# Tuning a nanobody against RecX

The target is the regulatory protein RecX.

Target sequence: MDTSKTYTVDEAKRKLEHYCAYQERCHKEVRQKLRDMGMIPEVIDHITVHLIEHNFLNEERFAKAFVRGKFRMKKWGKNRLVRELKFRAISKYSMDVALKEIDLDDYEQTLDDLVQKRIAQVKEPNVYKKKKKVADYLLYRGWESALVYDKINAYLK

Starting nanobody, numbered sequentially along the chain: QVQLVESGGGLVQAGDSLRLSCAASGLTFSTYILGWFRQAPGREREFVASISTEGITIYGTDSVKGRFAISRDNAKNTMYLQMNSLKPEDTAVYYCAALHKGSLSAEGLYWGQGTQVTVSS

This is the structural model for those sequences.
């Protein structure tokens, strides 16, 4: 008997309340979770409205948590953070608010630390090729080109 | 051309059972989330049940969950709703619905034309 895969709409609401309480979620994630549970759009919309009205789901709160977490743990620069938030359909307002969570001095210090660490890791005797390898690493992670090259050129002459 | 056709409706007495079927042409149910909705005169359309491609079932209310069972037979490209212990308040037009599991919007949503279920006292 496999009854663990059967829900009422009310049970699904409770499950999604827990899903959102466990960690901040974006609307895209919540809608996909409900689709994976087999729900039709009318039911998905109904439950999503419920989660928003009861403050389980909040776009701005998600964006702030995302920016803080990815900057702290992954050391992503703002270009990558913006791209990832846009992919999740986060509004410009929520993105702008969330990016302000990054202290400017912390942002510059993190880039400086990453550049120094990457320079030490890259074993390349040609200084031009080394600069490119270090820059490509940081640009891929969303750090701004002008900032990246300013830091690289300060350490590699 | 996609078509969903419901069948199995009719007039029954309270306490009776009915089995609704939904057959599809122009699509393959195996990649679709399937569902039943109903609409009584003068009321808004109500979610009855759905079943995912992996067999997860959702019911609108505890009353429906205790009396109705949704199922699918992908080999026959057919979905069913077994309705037991029918009550007069179950009287409605019942609609089959299908949504492709990869769809992010209602664009992939298909509806049938409906089948009447009437439950008399």
């Amino acid at each position: 008997m496999d009854t663990s895969k059967t829900y009422t709409v009310d049970e699904a609401k409770r499950k999604l309340e827990h899903y959102c309480a466990y960690q901040e979620r974006c609307h895209k994630e919540v809608r996909q979770k409900l689709r994976d549970m087999g729900m039709i759009p009318e039911v998905i919309d109904h439950i999503t409205v419920h989660l928003i009205e009861h403050n389980f789901l909040n776009e701005e709160r998600f964006a702030k948590a995302f920016v803080r977490g990815k900057f702290r743990m992954k050391k992503w620069g703002k270009n990558r953070l913006v791209r990832e938030l846009k992919f999740r359909a986060i509004s410009k307002y929520s993105m702008d608010v969330a990016l302000k969570e990054i202290d400017l001095d912390d942002y510059e210090q993190t880039l400086d630390d990453l550049v120094q660490k990457r320079i030490a890791q890259v074993k390349e005797p040609n200084v031009y090729k080394k600069k490119k390898k270090v820059a490509d690493y940081l640009l891929y992670r969303g750090w701004e080109s002008a900032l990246v090259y300013d830091k690289i050129n300060a350490y590699l002459k | 051309q996609v078509q969903l056709v419901e069948s199995g409706g009719g007039l029954v007495q309270a306490g009776d059972s009915l089995r609704l079927s939904c057959a599809a042409s122009g699509l393959t149910f195996s990649t679709y989330i399937l569902g039943w909705f109903r609409q009584a005169p003068g009321r808004e359309r109500e979610f009855v049940a759905s079943i995912s491609t992996e067999g997860i079932t959702i019911y609108g209310t505890d009353s429906v969950k205790g009396r109705f069972a949704i199922s699918r037979d992908n080999a026959k490209n057919t979905m069913y709703l077994q309705m037991n212990s029918l009550k007069p308040e179950d009287t409605a037009v019942y609609y089959c619905a299908a949504l492709h599991k990869g769809s992010l919007s209602a664009e992939g949503l298909y509806w049938g034309q409906g089948t009447q279920v009437t439950v008399s006292s």

All structures here are computer models, and the effects on binding are predicted from them rather than measured.

## Round 1

Thr53Ser/Ile56Tyr/Gly102Leu/Leu104Thr ranks worse than the starting nanobody, which remains the baseline. Originally, Ile56 in CDR2 rests against RecX Tyr7 and Met37, while the other three residues make little or no contact. The variant cannot be placed reliably on the target. Crowding by the larger tyrosine is possible, but no single change can be blamed.

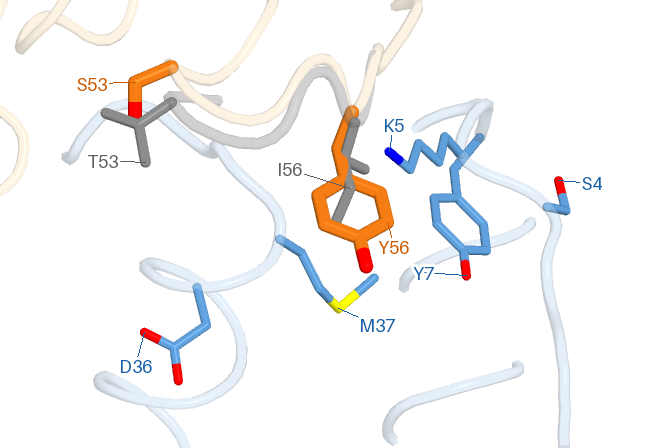
Ile56Tyr/Thr53Ser near RecX Lys5, Tyr7 and Met37, with old side chains gray, new ones orange and target residues blue. These views use one predicted model apiece and draw its polar contacts as dashes; a bond that most other predictions lack is treated as absent in the text.

## Round 2

With Ile56Val/Leu104Phe, predicted binding is essentially unchanged, and the baseline stays. Val56 keeps RecX Tyr7 but trades Met37 for Lys5, while Phe104 in CDR3 leans on RecX Arg35, which leucine only grazed. These shifts may be minor or may cancel.

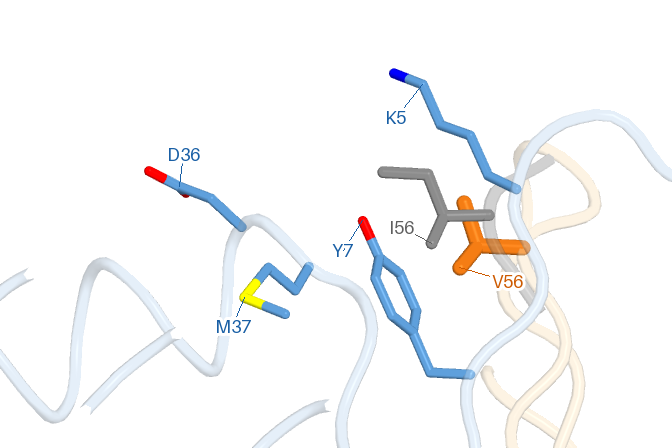
Ile56Val beside RecX Lys5, Tyr7 and Met37.

## Round 3

Ile58Val/Ala106Tyr is expected to enhance affinity and becomes the baseline. The shorter Val58 retains RecX Met39 but loses Tyr7 in this model. Where Ala106 had no stable partner, tyrosine lies against RecX Pro41 and Glu42, hydrogen bonding to the Pro41 backbone and to Asp45. That added reach plausibly helps, though neither change is tested alone.

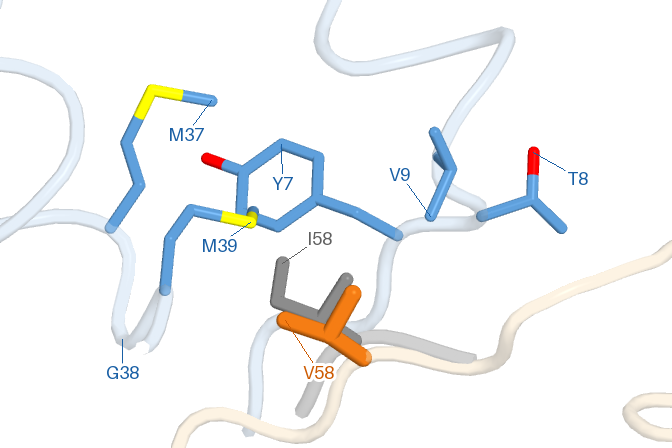
Ile58Val beside RecX Tyr7 and Met39.

## Round 4

Tyr59Glu/Leu99Met is predicted to bind far worse and is dropped. In the baseline, Tyr59 covers RecX Thr6 and pairs its backbone with Tyr7 and Val9 of the target, while Leu99 meets RecX Pro41. The variant has no dependable binding geometry. Glutamate favors strands less than tyrosine does and might unsettle the pairing, but the methionine could also contribute.

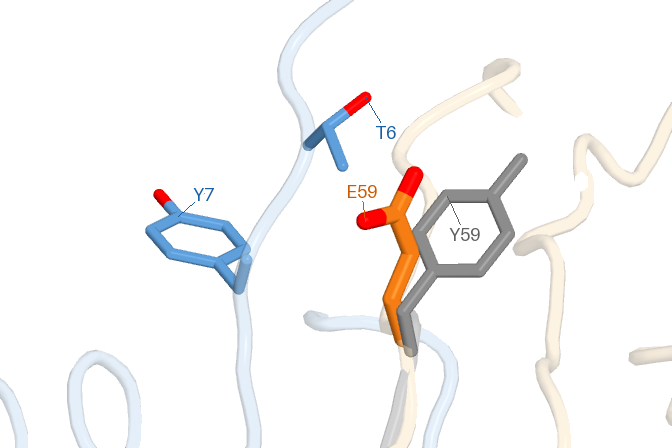
Tyr59Glu next to RecX Thr6 and Tyr7.

## Round 5

Thr57Ala/Ser103Gly ranks about level with the baseline and is not kept. Ala57 gives up a hydrogen bond to RecX Thr6 but preserves the backbone pairing with Lys5 and Tyr7. Gly103 loses the backbone hydrogen bond to RecX Arg35. Neither lost bond appears essential.

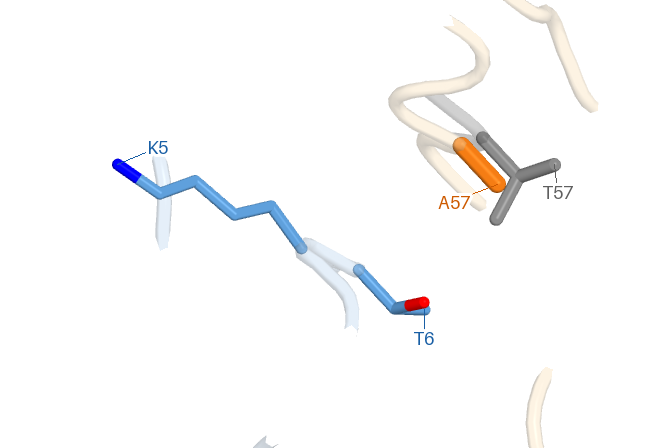
Thr57Ala alongside RecX Lys5 and Thr6.

## Round 6

Predicted binding is sharply reduced by Ser50Pro/Leu99Arg, so the baseline holds. Ser50 lies at the edge of RecX Gly38 and Ile40, and Leu99 against Pro41; their replacements cannot be positioned with confidence. Proline might distort the nanobody's strand, or arginine might fit poorly at a nonpolar contact.

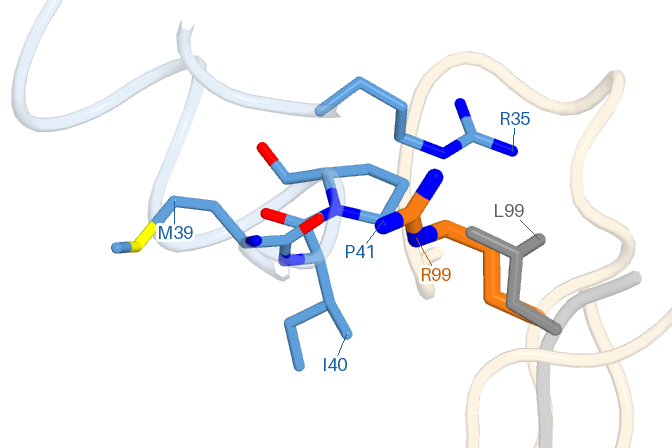
Leu99Arg, with the variant laid onto the earlier design's pose, near RecX Arg35, Ile40 and Pro41.

## Round 7

Ile33Glu/Leu99Thr is expected to reduce affinity and is set aside. Glu33 in CDR1 only brushes RecX Gly38 and Ile40, much as isoleucine did, and Thr99 keeps RecX Pro41 while adding Ile40. Little packing is lost, so the cost may come from putting charged and polar groups beside a hydrophobic patch.

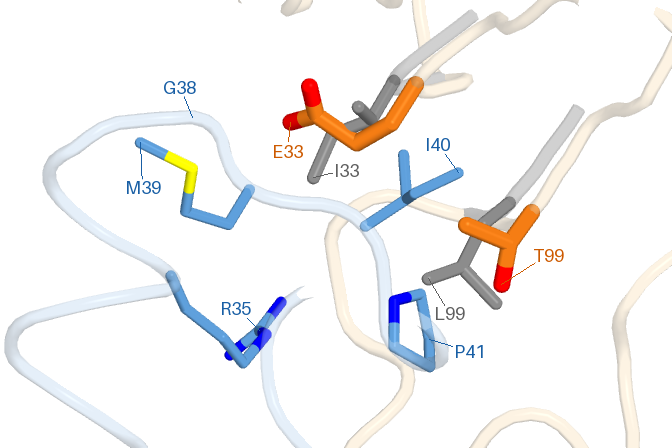
Ile33Glu/Leu99Thr around RecX Gly38, Ile40 and Pro41.

## Round 8

Ser50Trp/Val58Leu ranks far worse and is discarded. The baseline has a small serine skirting RecX Gly38 and Ile40, with Val58 against Met39 of the same target loop. The variant's placement is too uncertain to read contacts from, although tryptophan may simply leave that loop too little room.

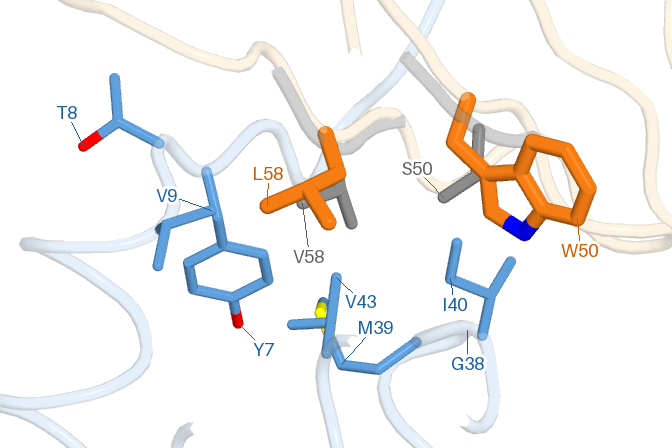
Ser50Trp/Val58Leu near RecX Tyr7, Gly38, Met39 and Ile40.

## Round 9

Val58Ser/Lys101Tyr is predicted to bind much worse, leaving the baseline in place. Ser58 still meets RecX Met39 and also reaches Tyr7, but offers these largely nonpolar side chains a hydroxyl. Tyr101 loses the backbone hydrogen bond that lysine made to RecX Arg35. Either change could account for the drop.

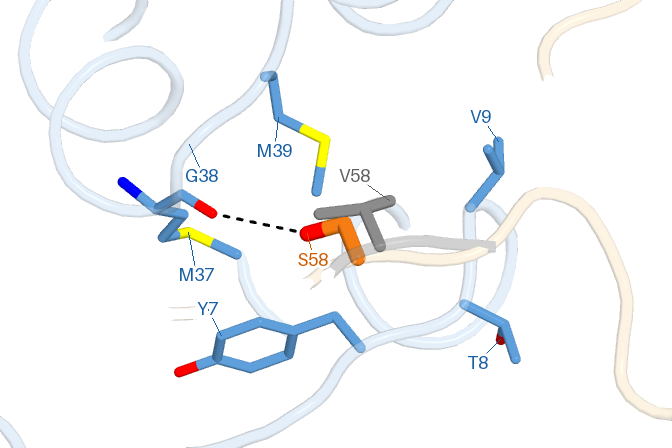
Val58Ser facing RecX Tyr7 and Met39.

## Round 10

Ile33Leu/Tyr106Lys improves predicted binding, and both changes are carried forward. Leu33 settles onto RecX Ile40, which isoleucine scarcely reached. Lys106 exchanges tyrosine's packing and hydrogen bonds for a salt bridge with RecX Asp45. A closer hydrophobic fit, a complementary charge or both could be responsible.

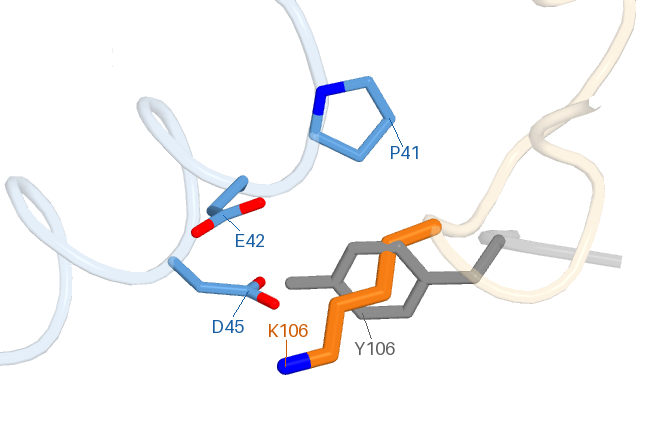
Tyr106Lys near RecX Pro41, Glu42 and Asp45.

## Round 11

Val58Tyr/Leu109Phe is expected to reduce affinity greatly and is rejected. In the current baseline, Val58 touches both Tyr7 and Met39 of RecX. Tyrosine keeps these and adds packing on RecX Met37 and a hydrogen bond to its backbone, while nanobody Ile56 loses that residue. Phe109 meets RecX Ile40 as leucine did. The contacts alone do not explain so large a loss, though the rings may strain the fit.

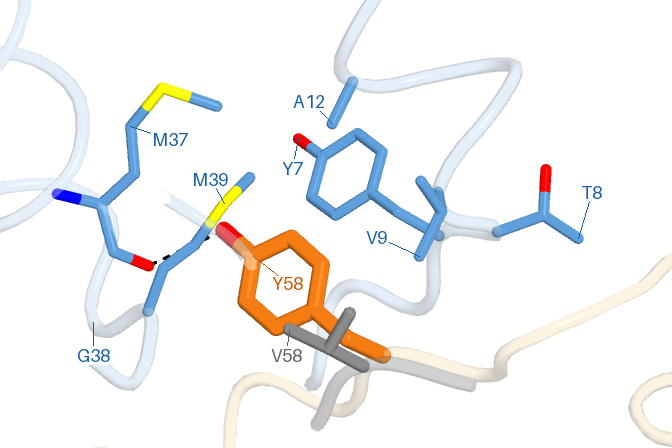
Val58Tyr among RecX Tyr7, Met37 and Met39.

## Round 12

Leu33Ile/Thr57Arg/Val58Ile/Lys106Arg ranks worse, so the baseline stands. Nanobody positions 33 and 58 keep their partners, and Arg57 retains the backbone pairing but loses the hydrogen bond to RecX Thr6. Arg106 forms salt bridges with RecX Glu42 as well as Asp45. Nothing here clearly explains the decline, and an extra salt bridge evidently guarantees no gain.

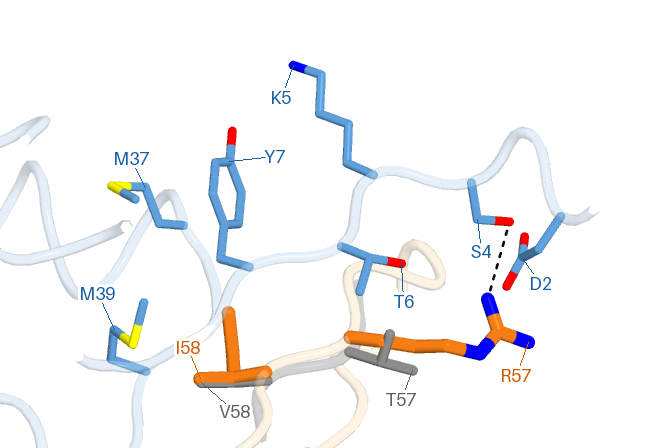
Thr57Arg/Val58Ile along RecX Lys5, Thr6, Tyr7 and Met39.

## Round 13

Thr57Lys/Ser105Thr leaves predicted binding about the same and is not adopted. Lys57 rests on RecX Thr6 instead of hydrogen bonding to it, with the backbone pairing intact. Thr105, like serine, hardly reaches RecX Pro41. As in round 5, nanobody position 57 seems to work mainly through its backbone.

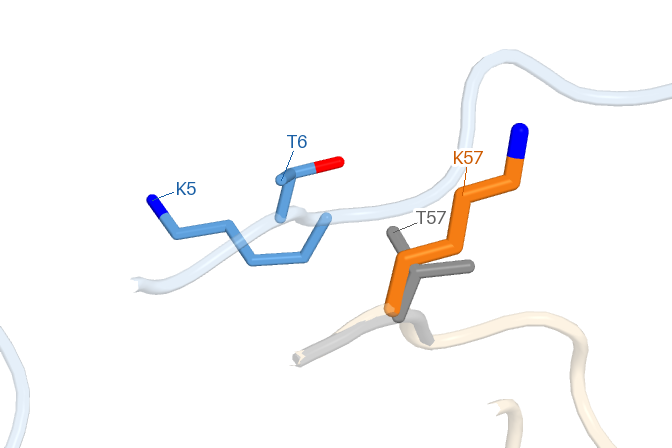
Thr57Lys beside RecX Lys5 and Thr6.

## Round 14

Predicted binding is reduced with Ile56Val/Thr57Arg/Val58Ile/Lys106Arg, and the baseline is retained. Val56 loses RecX Met37, Arg57 loses the hydrogen bond to Thr6, and Ile58 keeps valine's partners. Arg106 holds the salt bridge to RecX Asp45 and lies against Glu42. The three changes shared with round 12 come under suspicion, but cannot be separated.

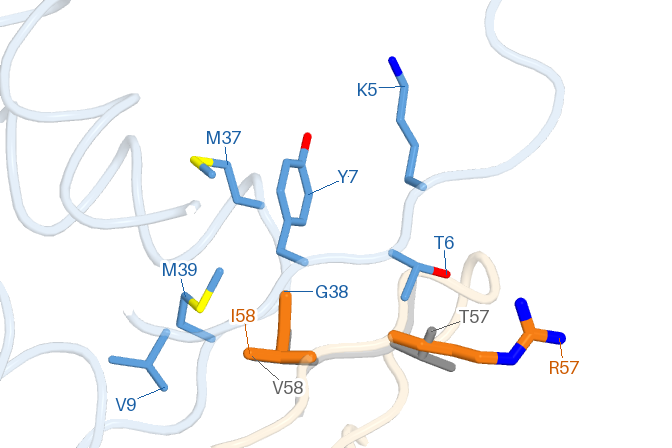
Thr57Arg/Val58Ile near RecX Thr6, Tyr7, Met37 and Met39.

## Round 15

Thr57Lys/Ala97Arg/Leu99Ala/Leu109Met is predicted to bind better and becomes the baseline. Ala97 had no lasting contact, whereas arginine runs along RecX Ile40 and forms a salt bridge with Glu42, which nanobody Arg45 relinquishes. Ala99 still touches RecX Pro41, and Met109 moves from Ile40 to that proline. Lys57 behaves as in the neutral round 13, so the gain probably lies in CDR3, where the smaller alanine may make room for arginine.

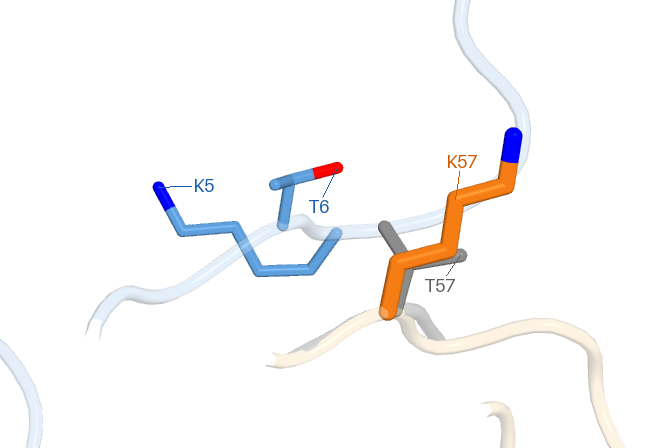
Thr57Lys against RecX Lys5 and Thr6.

## Round 16

Gly35Val/Leu104Lys ranks worse and is not kept. Val35 engages RecX Ile40 more fully than glycine did, but nanobody Phe37, Ser50 and Ser52 lose packing contacts. Leu104 sits against RecX Arg35 in this baseline, and lysine abandons that contact, perhaps through charge repulsion. Nanobody Asp62 also comes close to the like-charged RecX Glu11.

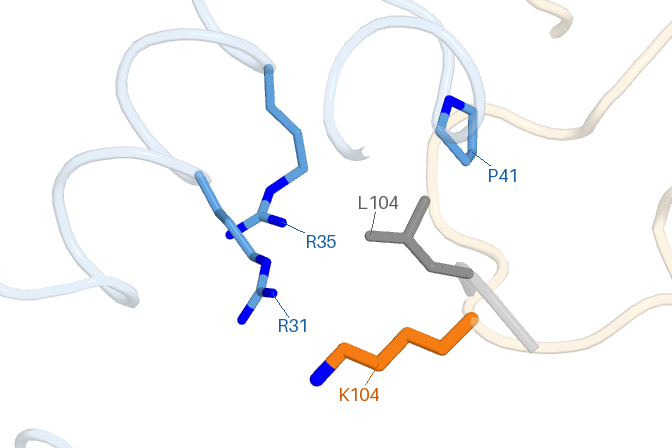
Leu104Lys near RecX Arg31, Arg35 and Pro41.

## Round 17

Ser50Gly/Gly55Ser is expected to reduce affinity, and the baseline stays. Gly50 loses the packing that serine now makes with RecX Ile40, while Ser55, like glycine, only skims the target's N-terminal residues. Nanobody Asp62 again approaches RecX Glu11. Lost packing and charge repulsion are both plausible costs.

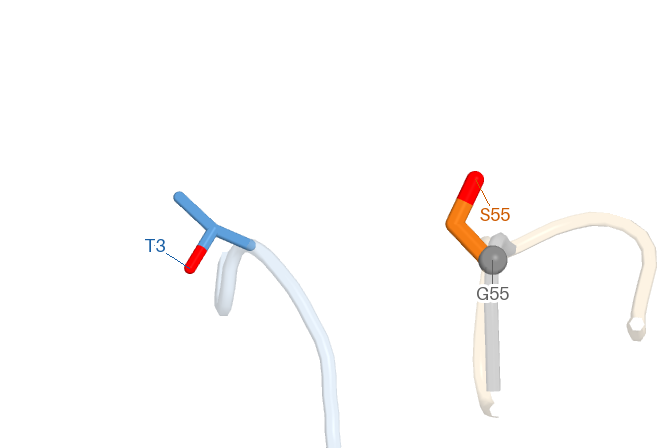
Gly55Ser near RecX Thr3.

## What RecX wants from a binder

The best design comes from round 15 and ranks far better than the start. It carries Ile33Leu/Thr57Lys/Ile58Val/Ala97Arg/Leu99Ala/Ala106Lys/Leu109Met, and its interface is predicted with confidence.

Final sequence: QVQLVESGGGLVQAGDSLRLSCAASGLTFSTYLLGWFRQAPGREREFVASISTEGIKVYGTDSVKGRFAISRDNAKNTMYLQMNSLKPEDTAVYYCRAAHKGSLSKEGMYWGQGTQVTVSS

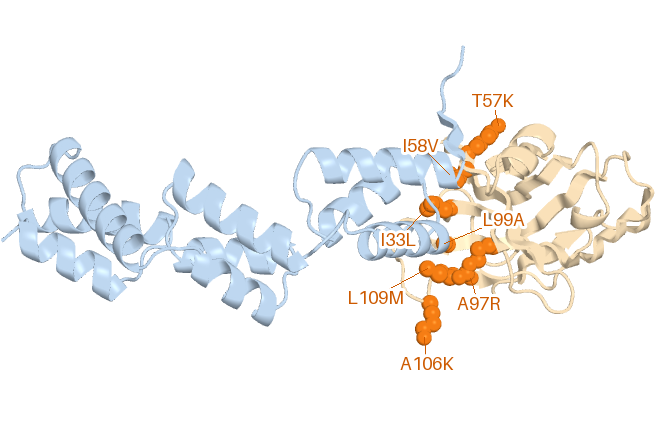
The final complex, with RecX pale blue, the nanobody pale orange and side chains that differ from the start as orange spheres.

The predictions favor a CDR2 that pairs with the target's N-terminal strand through the backbones of positions 57 and 59. Position 57 tolerates threonine, alanine or lysine, and Tyr59 is retained. Alongside, the aliphatic Ile56 and Val58 cover RecX Tyr7, Met37 and Met39. In the framework, Phe47 meets RecX Val9, Ile40 and Val43, and Lys65 pairs with RecX Glu11.

Around RecX Ile40 and Pro41, the preferred nanobody surface is mostly nonpolar: Leu33, Ala99 and Met109, with a small serine at 50. Positive side chains suit the acidic helix beyond, with Arg97 reaching RecX Glu42. Lys106 pairs with RecX Asp45 when introduced, although that bridge is not among the final model's contacts.

The predictions disfavor variants with proline, tryptophan or glycine at nanobody position 50, serine or bulky residues at 58, glutamate at 33 or 59, or lysine at 104. Each was tested alongside other changes, so these cautions are inferences from combinations.